# Shaping an antibody Fv against a DUF2283 protein

The starting design is an antibody Fv modelled on a DUF2283 domain-containing protein from Actinomycetota.

Target: MPDDYEIAVDFMDMTNDRHLWARAADARPGLELSIGRHVVVGDEDADPKVARIVAIDADGNVELEVLPGSVESHSDLLAPA

Starting design: VH: QVQLQESGPGLVKPSETLSLTCTVSGSFTKFDFWHWVRQPPGKGLEGLGVIMARGSPSYNSALMSRVTISKDNSKSQVSLKMSSLTAADTAVYYCARISIDDDSIVWGQGTTVTVSS VL: DIQMTQSPSSLSASLGDRVTISCSASQGYSYSANWYQQKPDGTVKLLIYYHRILESGVPSRFSGSGSGTDYTLTISSLQPEDIATYYCQQERTVVLTFGGGTKLEIK

Folding the sequences together gives this model.
């Protein structure tokens, strides 16, 4: 997993409402997942984006809303290191 | 830079099928969503449908029985077909691309379609 | 289906005025609202995306805000080139969903 994003996604799967699903296995080990949290998501063929966790299913898979704009334009939504 | 140009007939008879093509030039990415939008004279913009990055279309529910959107990546084209035309389908028709990658939205110049006997 | 209700439908203001246009979505689920300018010649141009992010090259007198179902477009000081019809659009629907438009004229 590259250091510049926390959850690996495939932007090809994005719906026109900007939603994606990612499996728990696609997240960086130890990443705390909670509804409403903003995370950095990445596809190796594109620049990273900020996404909000909107649902977590029984298997730990997450539904993400991918925000338009750069990671920098949403830096205030990300937790301090 | 991405440029979009709509093409098709300017005048079509009622009950016929409209066929429009949106020709794309410039960068064509796998992450793009392609929309068709129309504007009847003196009225607002009305979305007709979208074809998503993997080629799955979705349509305006009021028109879905009459509308088909498809894309041909080898020709850099996105197409609209609309059957059973009436005078109410007279409008300027636009294609538009929404890029997930750079968040840009690019509109074509629009093409005027008149449905008249 | 999500409906976008835009108000006012038309607006007349003086040069230099602060202009505010409102848009409401019919449902309280997730939101991303865009604002477009359509010039009298029919040219459509994106102004604001994700309800608040200014598109590159758009003058800073344009700004957007909103939360939940309610969004606003503001022009801080109206200029002559701002004569246009303005549309809000909810990009989170299956198909682009536009408000009815606000025709802006200068007194």
């Amino acid at each position: 997993m590259p250091d510049d994003y926390e959850i690996a996604v495939d932007f090809m799967d994005m719906t026109n409402d900007r939603h994606l699903w990612a499996r728990a296995a696609d997240a960086r080990p130890g990443l705390e997942l909670s509804i409403g949290r903003h995370v950095v998501v990445g596809d190796e063929d594109a620049d990273p984006k900020v996404a909000r966790i909107v649902a977590i299913d029984a298997d730990g898979n997450v539904e993400l809303e991918v925000l338009p704009g750069s990671v920098e334009s949403h830096s205030d939504l990300l937790a301090p290191a | 830079q991405v440029q979009l140009q709509e093409s098709g007939p300017g005048l079509v008879k009622p009950s016929e099928t409209l066929s429009l093509t949106c020709t794309v030039s410039g960068s064509f990415t796998k992450f793009d969503f392609w929309h068709w939008v129309r504007q009847p004279p003196g009225k607002g913009l009305e979305g007709l449908g979208v074809i998503m990055a993997r080629g799955s279309p979705s349509y305006n529910s009021a028109l879905m029985s009459r509308v088909t959107i498809s894309k041909d990546n080898s020709k850099s084209q996105v197409s609209l077909k609309m059957s059973s035309l009436t005078a109410a389908d007279t409008a300027v028709y636009y294609c538009a691309r929404i890029s997930i990658d750079d968040d840009s939205i690019v509109w074509g110049q629009g093409t005027t379609v008149t449905v008249s006997s | 289906d999500i409906q976008m209700t835009q108000s006012p439908s038309s607006l007349s203001a003086s040069l230099g005025d602060r202009v505010t246009i409102s848009c409401s979505a019919s449902q309280g689920y997730s939101y991303s609202a865009n604002w477009y300018q359509q010039k009298p010649d029919g040219t459509v141009k994106l102004l604001i995306y994700y309800h608040r992010i200014l598109e590159s090259g758009v003058p800073s007198r344009f700004s957007g805000s909103g939360s939940g179902t309610d969004y606003t477009l503001t022009i801080s000081s109206l200029q002559p080139e701002d004569i246009a019809t303005y549309y809000c659009q909810q990009e989170r629907t299956v198909v682009l969903t536009f408000g009815g438009g606000t025709k802006l004229e200068i007194k």

Numbering is sequential along each chain. Binder residues carry VH or VL; unlabelled residues are the target's. All structures and outcomes here are model predictions, untested by experiment.

VH F31 rests on F11, M12, D45 and A46, while VH F33 and VH M52 cover the M14–N16 loop. Salt bridges join VH K30 to D45, VH R54 to D10 and D13, VH D103 to K49, and VL R92 to E65. VL Y50 lies against L67, P68 and H74.

## Step 1

Q: What does VH S56I + VL T93Y do?

A: Predicted binding is improved. VL T93 has no steady contact, whereas tyrosine reaches N16 and D17. VH position 56 makes no lasting contact before or after. The larger aromatic side chain plausibly fills space beside the loop, though neither swap is tested alone. Both are carried forward.

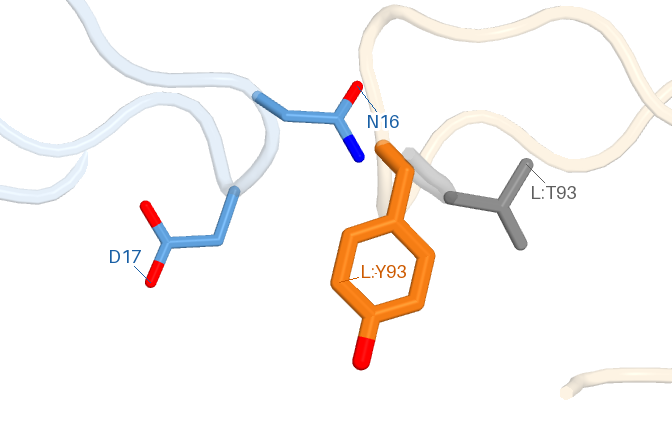
VL T93Y near N16 and D17, with the old binder laid onto the new pose, the old side chain gray, the new one orange and target residues blue. In every panel, a dashed line is a polar contact in that particular model; the text follows the consensus of the predictions, so the two can differ.

## Step 2

Q: How does VH D101E + VL Y49F fare?

A: Computed binding goes down sharply. VH D101 touches A46 and hydrogen-bonds to the D47 backbone, despite their like charges. Glutamate loses this hold and only grazes D45 and K49, so it may be too long. VL F49 keeps the tyrosine's contact with G69 and adds P68. Neither swap is kept.

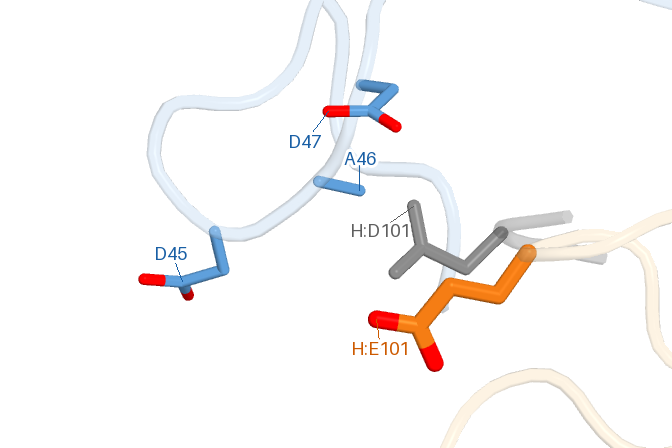
VH D101E with target D45, A46 and D47.

## Step 3

Q: What happens with VH D101N + VL Y93L?

A: The pair is predicted to be harmful and is dropped. Asparagine removes the like charge near D47, retains the A46 and D47 backbone contacts, and shows a backbone hydrogen bond to K49. VL L93 keeps N16 but trades D17 for R18. Elsewhere, VH F31 loses M12 and D43. The contacts do not single out a cause.

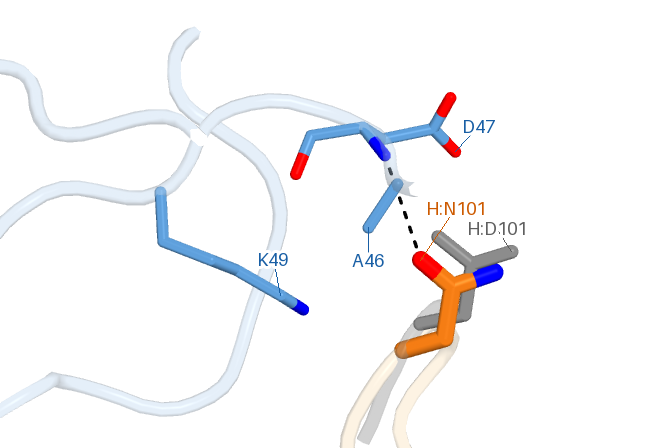
VH D101N with target A46, D47 and K49.

## Step 4

Q: What follows from VH M52N + VL Y29I?

A: The swaps are predicted to stabilize the complex. VH M52 simply leans on T15 and N16; asparagine hydrogen-bonds to the M14 backbone and, through its own backbone, to N16. VH F33, VH V50 and VH I56 also gain contact with N16. A short polar side chain appears to suit this exposed backbone, although VL position 29, without steady contact either way, could contribute indirectly. Both swaps join the best design so far.

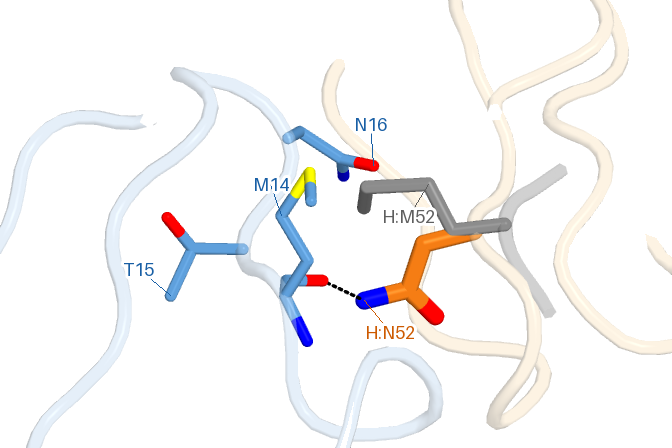
VH M52N with target M14, T15 and N16.

## Step 5

Q: What is the effect of VH D103Y + VL R92L?

A: Predicted binding is reduced. VH D103 forms salt bridges with R18 and K49 and a hydrogen bond to the G69 backbone; tyrosine retains only the packing against P68. VL L92 gives up the arginine's salt bridge with E65. Lost charge pairing probably explains the decline, and the swaps are discarded.

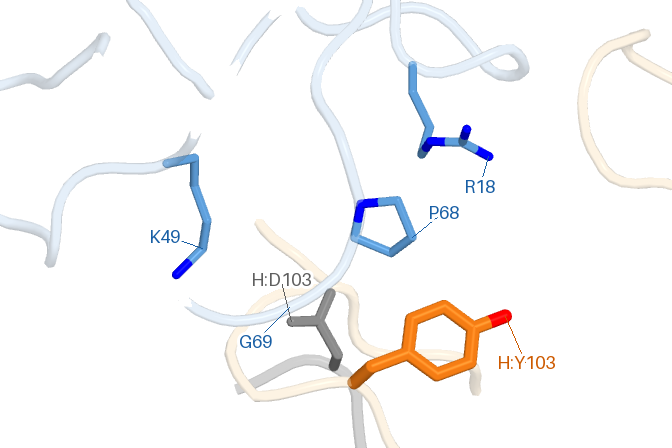
VH D103Y with target R18, K49, P68 and G69.

## Step 6

Q: How does the complex respond to VH F33R + VH N52R?

A: Computed binding falls steeply, and the pair is set aside. The swaps remove the ring covering M14, T15 and N16 and the asparagine bonded to that loop. Long, charged arginines may not fit here, but the model cannot place the variant reliably, so its contacts are unknown.

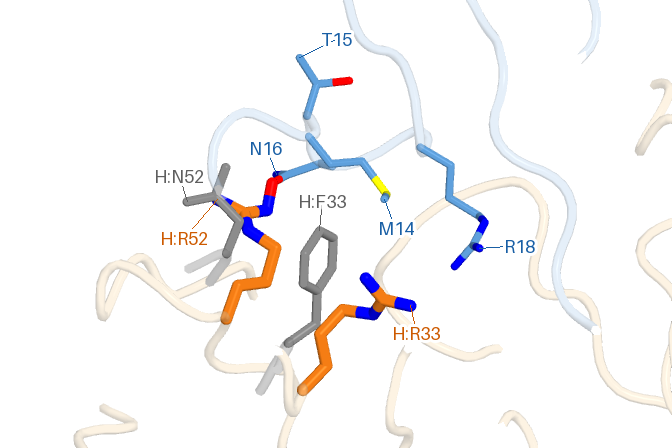
VH F33R + VH N52R with target M14, T15, N16 and R18.

## Step 7

Q: What comes of VH F31Q + VH S58G + VH D103E?

A: They are predicted to destabilize the complex greatly. VH Q31 still touches F11 and M12 but loses the ring's reach to D43, D45 and A46. VH G58 lacks the serine's hydrogen bond to N16. VH E103 preserves the salt bridges with R18 and K49, which makes the other swaps likelier causes. None is kept.

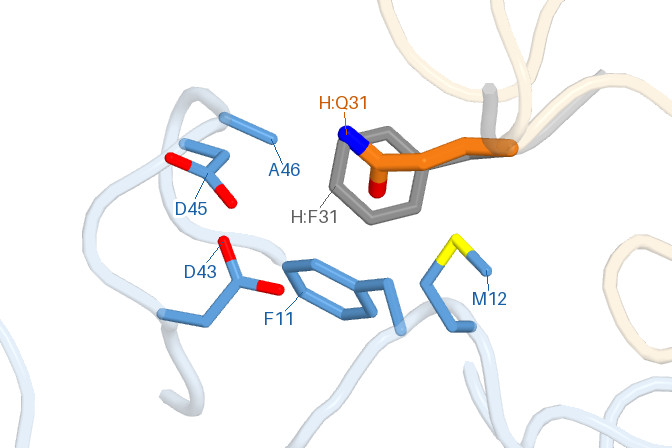
VH F31Q with target F11, M12, D43, D45 and A46.

## Step 8

Q: Where does VH K30W + VH F31N + VL Y50K lead?

A: Predicted binding is greatly reduced, with no trustworthy pose, and the swaps are dropped. They take away the lysine paired with D45, the ring on F11 and M12, and the ring on L67, P68 and H74. Polar replacements probably cover these largely hydrophobic patches poorly, but the blame cannot be divided.

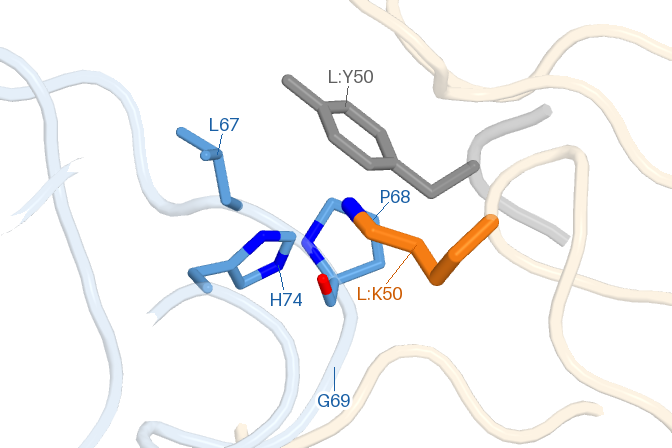
VL Y50K with target L67, P68, G69 and H74, the variant laid onto the earlier design's pose.

## Step 9

Q: What does VH S58D + VL R92Q change?

A: Computed binding goes down. VH D58 hardly reaches N16, losing the serine's hydrogen bond. VL Q92 escapes the like charge of target R52, but its link to E65 becomes a neutral hydrogen bond. As in step 5, the salt bridge may outweigh the nearby repulsion. Neither swap stays.

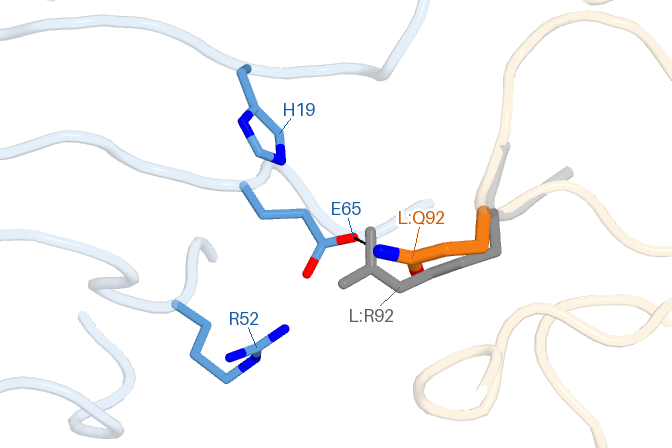
VL R92Q with target H19, R52 and E65.

## Step 10

Q: How does VH F31N + VH N52L + VH I56H turn out?

A: The combination is predicted to be very harmful and is not adopted. It removes the ring on F11 and M12, and leucine's side chain cannot replace the hydrogen bond to M14. VH I56 bonds to N16 through its backbone, which histidine could in principle also do. The pose is too uncertain to say more.

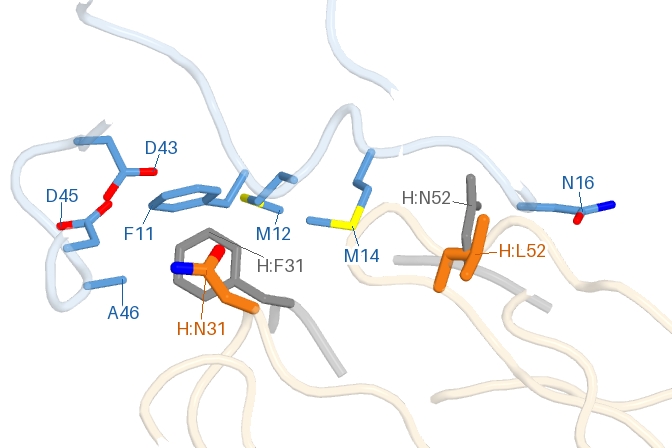
VH F31N + VH N52L with target F11, M12, M14, N16, D43, D45 and A46.

## Step 11

Q: What results from VH K30H + VL Y50W?

A: Predicted binding is essentially unchanged. VH H30 stays on M12 but loses the salt bridge with D45, while VL W50 covers L67, P68 and H74 as tyrosine does. Both swaps may be harmless, or their effects may cancel. The best design so far stays as it is.

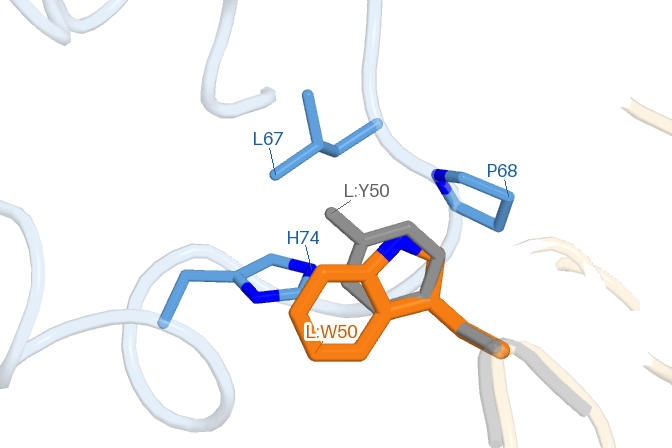
VL Y50W with target L67, P68 and H74.

## Step 12

Q: What happens with VH F33I + VH D101E?

A: Computed binding drops sharply, no dependable pose emerges, and the pair is dropped. Isoleucine lacks the flat face that VH F33 lays over M14–N16. Glutamate again replaces the aspartate bonded to the D47 backbone, echoing step 2 and suggesting that extra length is unwelcome there.

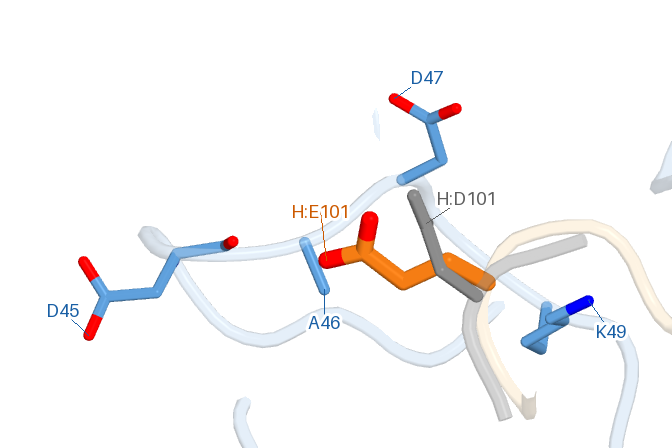
VH D101E with target D45, A46, D47 and K49.

## Step 13

Q: What is the effect of VH I56V + VL Y49A + VL R52I?

A: The set is predicted to destabilize the complex. VH V56 keeps the backbone bond to N16. However, VL A49 loses the tyrosine's contact with P68 and G69, and VL I52 loses the arginine's hydrogen bond to the S73 backbone. VH D103 also lets go of K49 and G69, so the VL swaps may loosen this whole edge. None is retained.

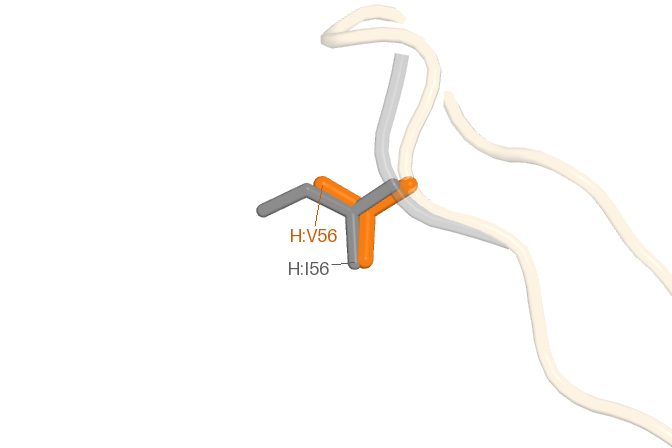
VH I56V, with no target residue close enough to be drawn.

## Step 14

Q: How does VH K30Y + VH N52Q fare?

A: Predicted binding is much reduced. VH Y30 still touches M12 and D45, with a hydrogen bond replacing the salt bridge. VH Q52 merely rests on N16, losing the bonds to M14 and N16. Since step 11 tolerates losing that salt bridge, glutamine's extra length is the stronger suspect. Both are discarded.

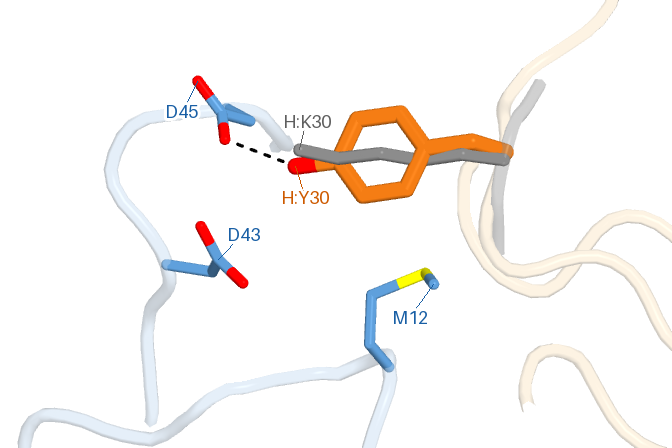
VH K30Y with target M12, D43 and D45.

## Step 15

Q: What follows from VH D103S + VL E91Q?

A: The pair is predicted to be harmful. VH S103 keeps the bond to the G69 backbone but loses P68 and the salt bridges with R18 and K49. VL Q91 gains a backbone hydrogen bond to R18, which the glutamate only brushes. This apparently cannot offset removing negative charge beside basic residues, and neither swap is kept.

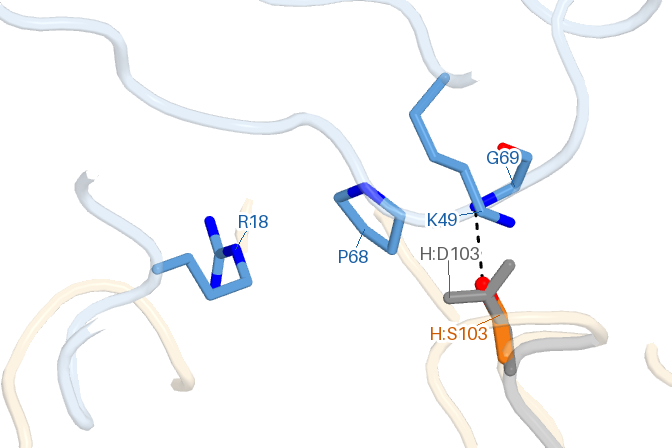
VH D103S with target R18, K49, P68 and G69.

## Step 16

Q: What does VH K30R + VH I98L + VL I53L do?

A: Computed binding goes up, and the swaps are carried forward. VH R30 preserves the lysine's M12 contact and D45 salt bridge. VH L98 just brushes R18, where isoleucine has no steady contact, and VL L53 sits on S73 as before. Such similar contacts do not explain the gain.

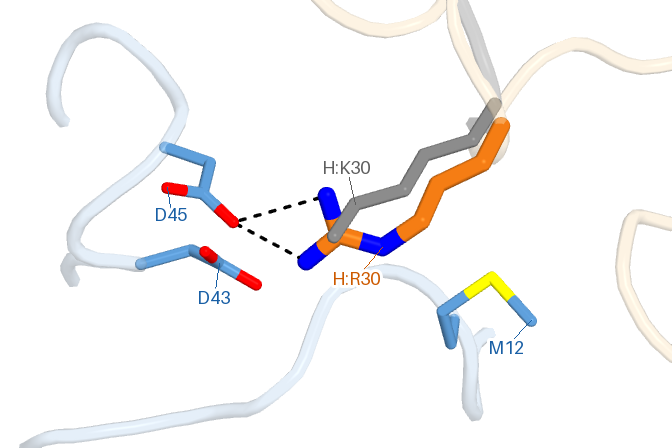
VH K30R with target M12, D43 and D45.

## The resulting design

The best design overall comes from step 16, and its predicted binding is greatly improved over the start, with a confidently modelled interface. It carries VH K30R + M52N + S56I + I98L and VL Y29I + I53L + T93Y.

Final design: VH: QVQLQESGPGLVKPSETLSLTCTVSGSFTRFDFWHWVRQPPGKGLEGLGVINARGIPSYNSALMSRVTISKDNSKSQVSLKMSSLTAADTAVYYCARLSIDDDSIVWGQGTTVTVSS VL: DIQMTQSPSSLSASLGDRVTISCSASQGISYSANWYQQKPDGTVKLLIYYHRLLESGVPSRFSGSGSGTDYTLTISSLQPEDIATYYCQQERYVVLTFGGGTKLEIK

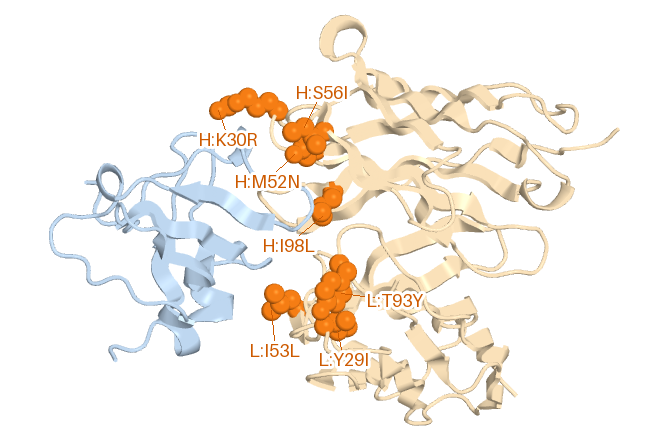
The whole final complex, target pale blue and binder pale orange, with side chains that differ from the start as orange spheres.

## What this target wants

Because swaps always come in groups, preferences at single positions are inferences. The predictions favor aromatic rings on the hydrophobic patches: VH F31 on F11 and M12, VH F33 on M14–N16, and tyrosine or tryptophan at VL 50 on L67, P68 and H74. Around the N16 loop, they favor short hydrogen-bonding side chains, VH N52 and VH S58.

They also favor complementary charges: an acid at VH 103 facing R18 and K49, and arginine at VL 92 facing E65. VH R54 pairs with D10 and D13 but is never varied, while the positive charge at VH 30 seems less essential.

The predictions argue against polar residues at VH 31, longer or purely hydrophobic ones at VH 52, glutamate at VH 101, and stripping the VL 49 and VL 52 contacts. Removing a like charge at VH 101 or VL 92 brings no predicted gain in the combinations tried.